# Swapping side chains on a minibinder for a GNAT acetyltransferase

Our target was an acetyltransferase (GNAT) family protein from Alphaproteobacteria.

Target sequence: MTEIRHAEGPEDAARDRILALLDGHSEAIGKSFKSETVFFEAHQDGLYLGGLSARFALDLKWVFVELLAVAEAGRGKGIGGQLMARIEEEARLRGMQGIWLDTFSFQAPEFYKRLGFSEFGRIDGYPEDGARHFLLKRL

Starting binder: QALTFERLYQALLREYQRKRDNATTPEEKEEVEELREFAERVFDEYIAEKAALPDSLSPAERAEREAEFVEAKMEEFERRFGKPLVID

Every structure and every change in binding here came from prediction, not measurement.

## Trial 1: L13I, Y16K and E40Y

The starting binder was our first parent, meaning the best design so far. On its helix 1, L13 nestled against target L47, L49 and A73, while Y16 hydrogen-bonded to target D45 and lay against D45 and L47. On helix 2, E40 grazed target G46 and L47.

With these swaps in the binder, predicted affinity fell sharply. No reliable pose emerged, though reshaping the leucine and removing the ring may have spoiled the packing around L47.

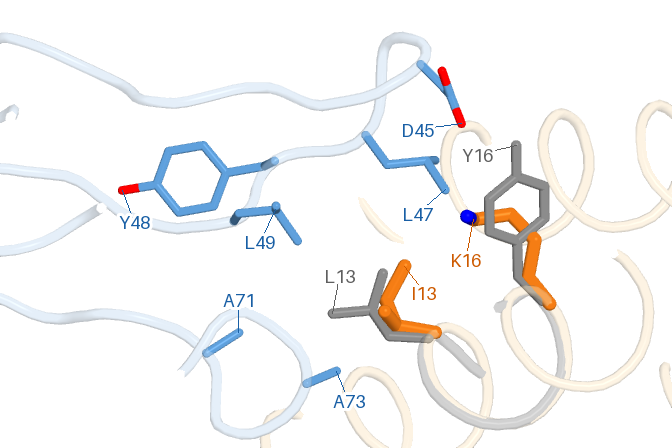
L13I and Y16K on the parent's pose, with old side chains gray, new ones orange and target residues, including D45, L47, L49 and A73, blue. Here and below, any dashes link polar atoms that lie close in one sampled model; the text goes by what most predictions agree on, which may be fewer bonds.

## Trial 2: Q10E, R36Y and F43W

Binder Q10, on helix 1, rested on target A71 and E72 and hydrogen-bonded to the backbone of E72 and A73. From helix 2, R36 bonded to target D45's backbone and leaned on D45 and L47, while F43 met target Y48.

For this variant, modelled binding deteriorated badly. Its placement was uncertain, but a new negative charge beside target E72 was one plausible culprit.

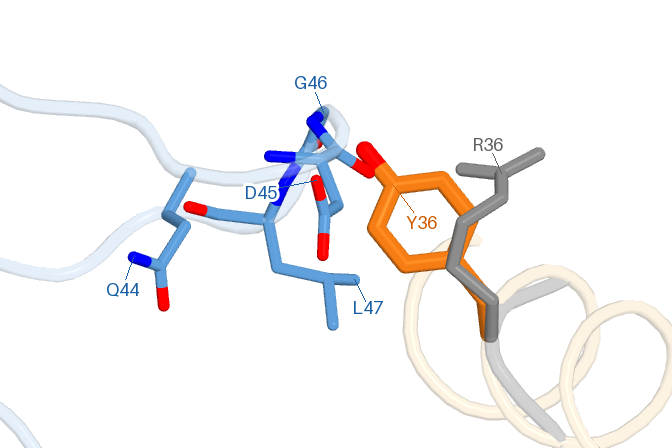
R36Y on the parent's pose, near target D45 and L47.

## Trial 3: Q10R, Q17I and E40Y

Binder Q17, also on helix 1, touched target A73 and, like Q10, hydrogen-bonded to its backbone. E40 only skimmed target G46 and L47.

The prediction was a large affinity loss, with no dependable pose. Isoleucine's side chain cannot hydrogen-bond, so a poorer grip on that backbone may have contributed.

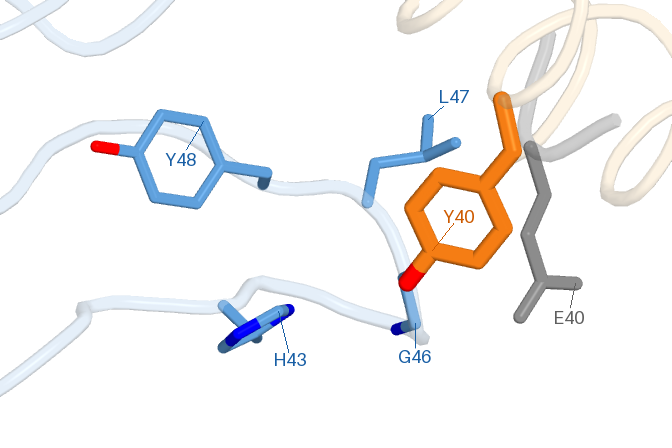
E40Y near target G46, L47 and Y48.

## Trial 4: Y9F, R14Y and R36N

On binder helix 1, Y9 hydrogen-bonded to target Y48's backbone, and R14 brushed target E72 and A73. R36 held target D45's backbone.

This variant lost much of its predicted affinity and could not be placed with confidence. Removing a hydroxyl and shortening residue 36 might have broken both backbone bonds.

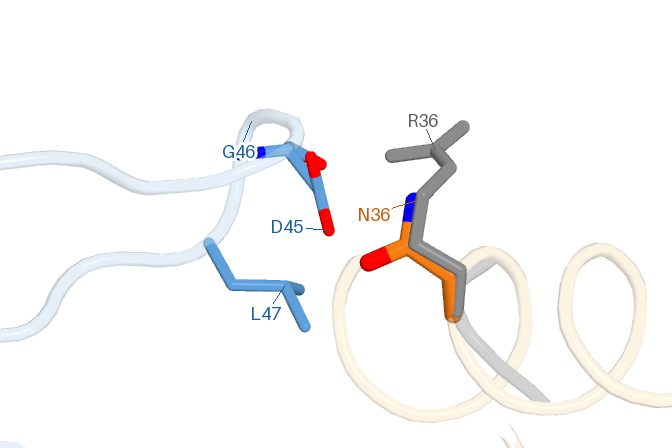
R36N on the parent's pose, near target D45, G46 and L47.

## Trial 5: Y9R, Y16L and A39R

The binder's Y9 and Y16 hydrogen-bonded to target Y48 and D45, respectively. A39, on helix 2, just reached target L47.

Here the computed association was far weaker than the parent's. No pose was trustworthy, so we could not tell the cost of losing tyrosines from that of adding arginines.

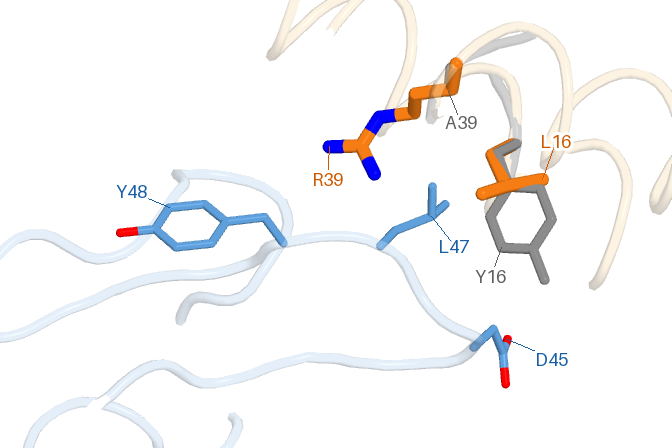
Y16L and A39R on the parent's pose, near target D45, L47 and Y48.

## Trial 6: A39D

This lone swap put a charge where binder A39 had lightly touched target L47.

In the model, it appeared to leave binding no better or worse, and the parent stayed. D39 settled against L47, while binder Q17 stopped packing on target A73. The position seemed to tolerate a charge.

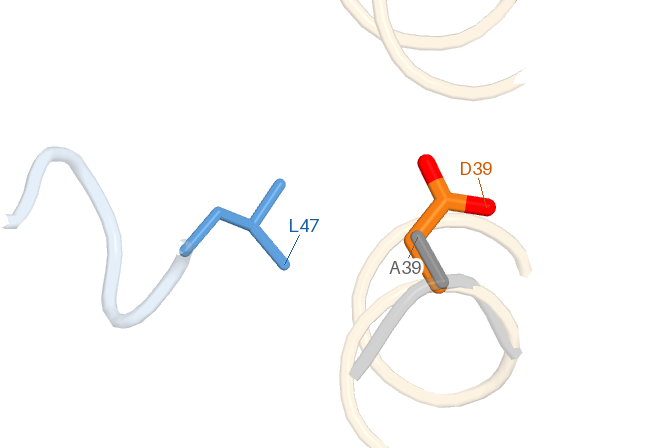
A39D beside target L47.

## Trial 7: Q10R, A11G and E33R

Of these binder residues, only Q10 steadily engaged the target, at A71 through A73. A11 sat on helix 1 and E33 on helix 2.

When the swaps went in, predicted affinity plunged, leaving no credible pose. Arginine may have been too long for Q10's site, or glycine may have loosened the helix.

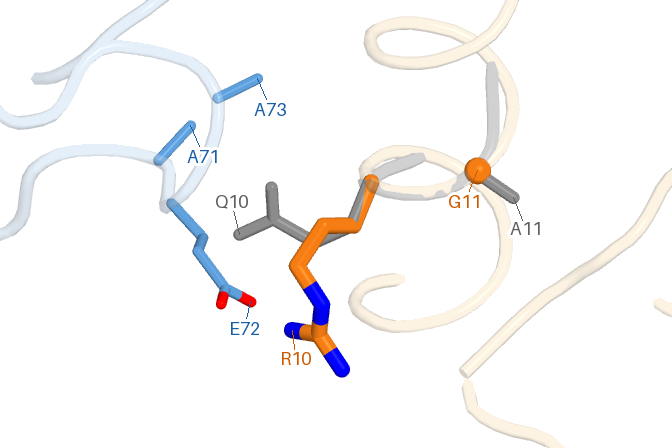
Q10R and A11G on the parent's pose, near target A71, E72 and A73.

## Trial 8: Y9R, R14M and Y16L

Recall that binder Y9 bonded to target Y48, R14 grazed target E72 and A73, and Y16 covered target D45 and L47.

Predicted binding deteriorated severely, and the pose was unresolved. Trial 5 shared both tyrosine swaps, which cast suspicion on them without isolating either.

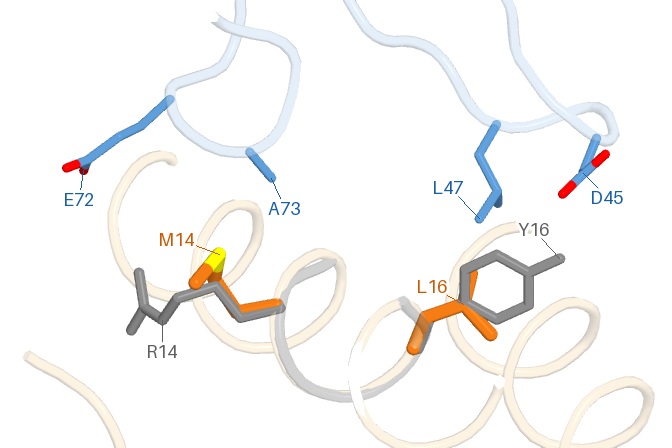
Y16L and R14M on the parent's pose, near target D45, L47, E72 and A73.

## Trial 9: R20Y

Binder R20, on helix 1, hydrogen-bonded to target Q44 and formed a salt bridge with D45, but also sat near the target's positive K77.

The prediction was rough parity, so the swap was not kept. Y20 merely brushed D45, and binder Q17 let go of target A73. Relief from charge repulsion may have offset the lost bonds.

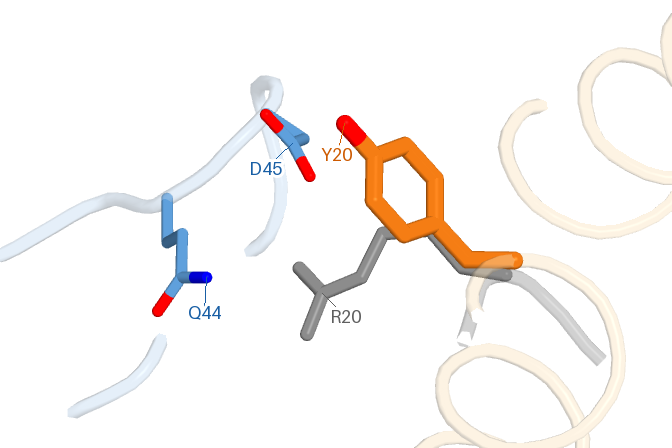
R20Y beside target Q44 and D45.

## Trial 10: Y16F, R20K and F77Y

Binder Y16 and R20 both made polar contacts with target D45. F77, on helix 3, had no lasting target contact.

This variant gained predicted affinity and became the parent. F16 still lay against D45 and L47, without the hydrogen bond. K20 kept the salt bridge but no longer bonded to Q44 or sat close to target K77. Binder Q17 released A73, and R36 lost its backbone bond.

So why the gain? Less repulsion was one possibility, but no swap could take the credit alone.

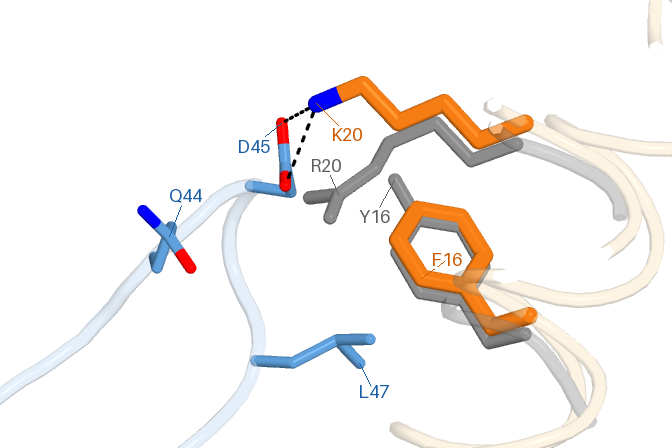
Y16F and R20K beside target Q44, D45 and L47.

## Trial 11: F16M, K20P and E40L

In the new parent, F16 covered target D45 and L47, K20 paired with D45, and E40 skimmed G46 and L47.

The modelled association was much weaker than the parent's, with no convincing pose. Proline removed the charge facing D45 and probably distorted helix 1.

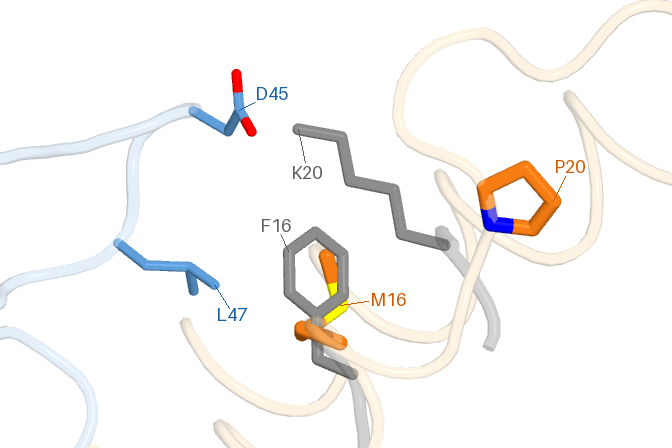
F16M and K20P near target D45 and L47.

## Trial 12: A39I

Binder A39, in marginal contact with target L47, now became a larger hydrophobic residue.

In the model, binding appeared essentially unchanged, and the parent stayed. I39 did press against L47, but as with aspartate, closer contact here bought nothing evident.

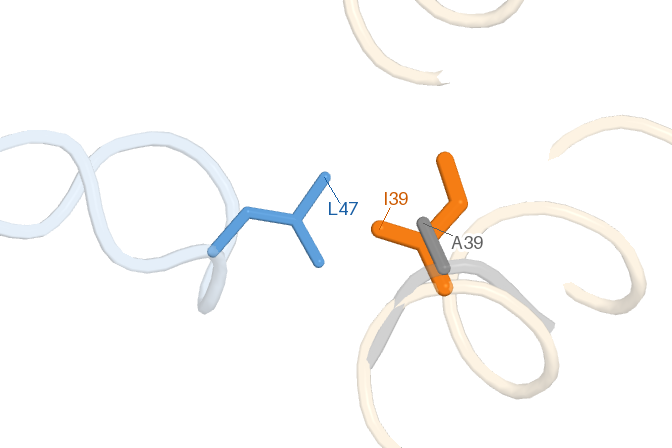
A39I beside target L47.

## Trial 13: Y9F, A39S and E40V

Binder Y9 supplied the hydrogen bond to target Y48's backbone, while A39 and E40 lay at the fringe of target L47.

With these swaps, predicted affinity fell. F9 only grazed Y48, and the contacts of S39 and V40 remained faint. The missing hydroxyl was the likeliest cause, though it was never removed on its own.

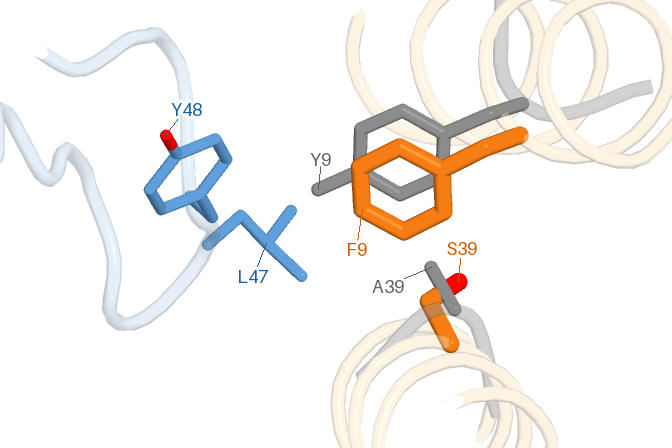
Y9F and A39S beside target L47 and Y48.

## Trial 14: F43L, E66A and I87L

Binder F43 rested against target Y48. Neither E66, on helix 3, nor I87, in a loop, consistently touched the target.

For this variant, computed binding deteriorated. L43 still met Y48, so the contacts offered no clear explanation. Perhaps an aromatic ring fitted the tyrosine better.

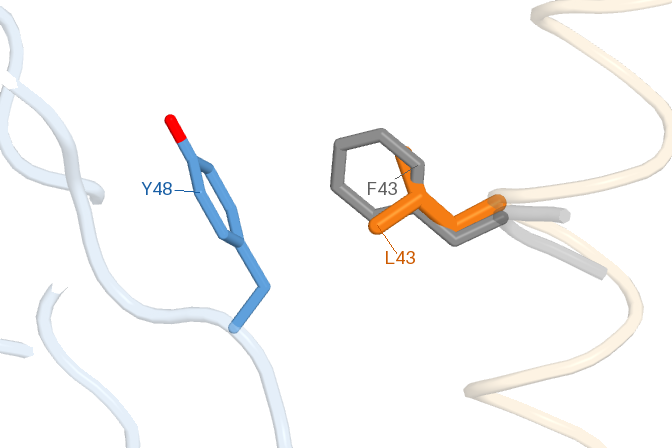
F43L beside target Y48.

## Trial 15: Q10F, K20H and F43V

These swaps spanned the interface: binder Q10 held target E72 and A73, K20 paired with D45, and F43 met Y48.

The prediction was a heavy affinity loss, without a reliable pose. Backbone bonds, the salt bridge and aromatic packing could all have suffered.

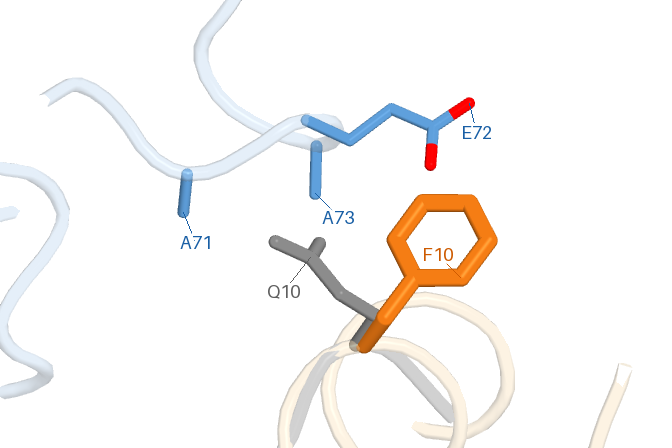
Q10F on the parent's pose, near target A71, E72 and A73.

## Trial 16: Q10M, F16A and A39L

Binder Q10 bonded to the backbone of target E72 and A73, F16 lay over target D45 and L47, and A39 just reached L47.

This variant lost a great deal of predicted affinity, and its placement was uncertain. Losing both an amide and a ring probably outweighed anything leucine added.

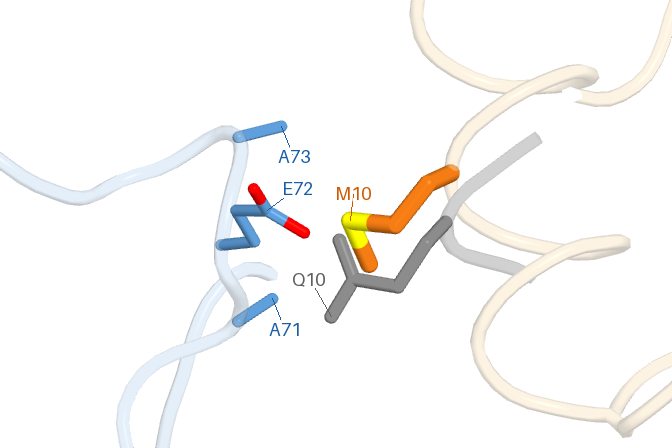
Q10M near target A71, E72 and A73.

## Trial 17: Q10N

Binder Q10 packed against target A71 and E72 and bonded to the backbone of E72 and A73. This swap shortened it by one carbon.

The predicted association was stronger, and this variant became the parent. N10 kept the backbone bonds and the packing on E72, giving up A71. Here the credit belonged to one swap, perhaps because a shorter amide had less flexibility to lose on binding.

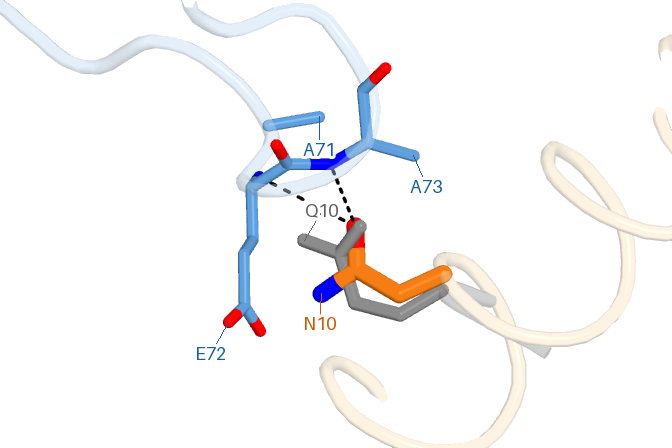
Q10N beside target A71, E72 and A73.

## Trial 18: N10I, F16Q and F43L

Binder N10 now held target E72 and A73, while F16 leaned on target D45 and L47, and F43 on Y48.

In the model, these swaps appeared to leave the binder far worse at binding. No dependable pose emerged, plausibly because the amide at position 10 and both rings were gone.

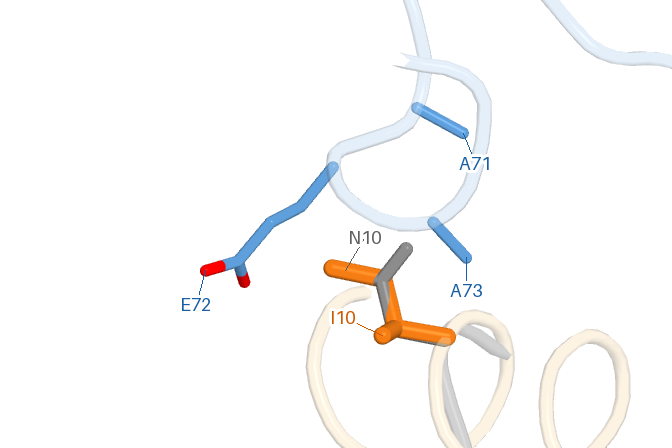
N10I on the parent's pose, near target A71, E72 and A73.

## Trial 19: E6A, E40A and R65F

Binder E6, on helix 1, sat near the like charge of target E72. E40 brushed target G46 and L47, and R65, on helix 3, made no steady target contact.

When these swaps went in, predicted affinity rose, and they were kept. A6 and F65 had no stable target contacts, and A40's remained light. Binder R36 regained its backbone bond and packing with target D45, while K20 lost packing there but kept its salt bridge. Removing negative charge near an acidic surface probably helped, although no swap was isolated.

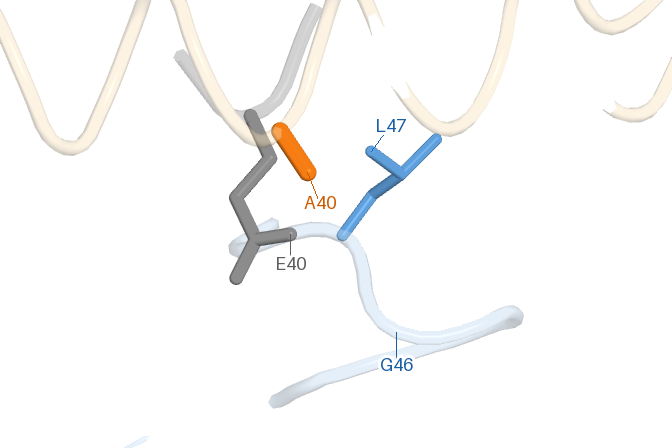
E40A beside target G46 and L47.

## What this target wanted

The best design came from trial 19 and carried E6A, Q10N, Y16F, R20K, E40A, R65F and F77Y. It was predicted to bind far better than the start, with a confidently modelled interface.

Final binder: QALTFARLYNALLREFQRKKDNATTPEEKEEVEELREFAARVFDEYIAEKAALPDSLSPAERAEFEAEFVEAKMEEYERRFGKPLVID

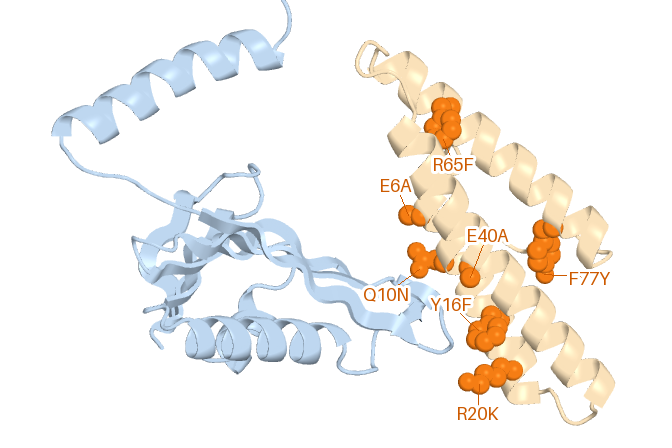
The final complex, with the target pale blue, the binder pale orange and side chains that differ from the start as orange spheres.

So what should you take away? The predictions favored hydrogen bonds to the target's backbone, from binder Y9 to Y48, N10 to E72 and A73, and R36 to D45. The short amide at position 10 had the cleanest support. Around those bonds, they favored hydrophobic packing: leucine at 13 against target L47, L49 and A73, and aromatic rings at 16 and 43 against L47 and Y48. Lysine at 20 supplied a salt bridge to D45, though that position also tolerated tyrosine.

The predictions argued against stripping the hydroxyl at binder position 9, the amide at 10 or the rings at 16 and 43. They also discouraged acidic side chains near target E72, and proline or glycine in helix 1. All of those warnings rested on combined swaps. Extra packing at position 39, tested alone, brought no predicted benefit.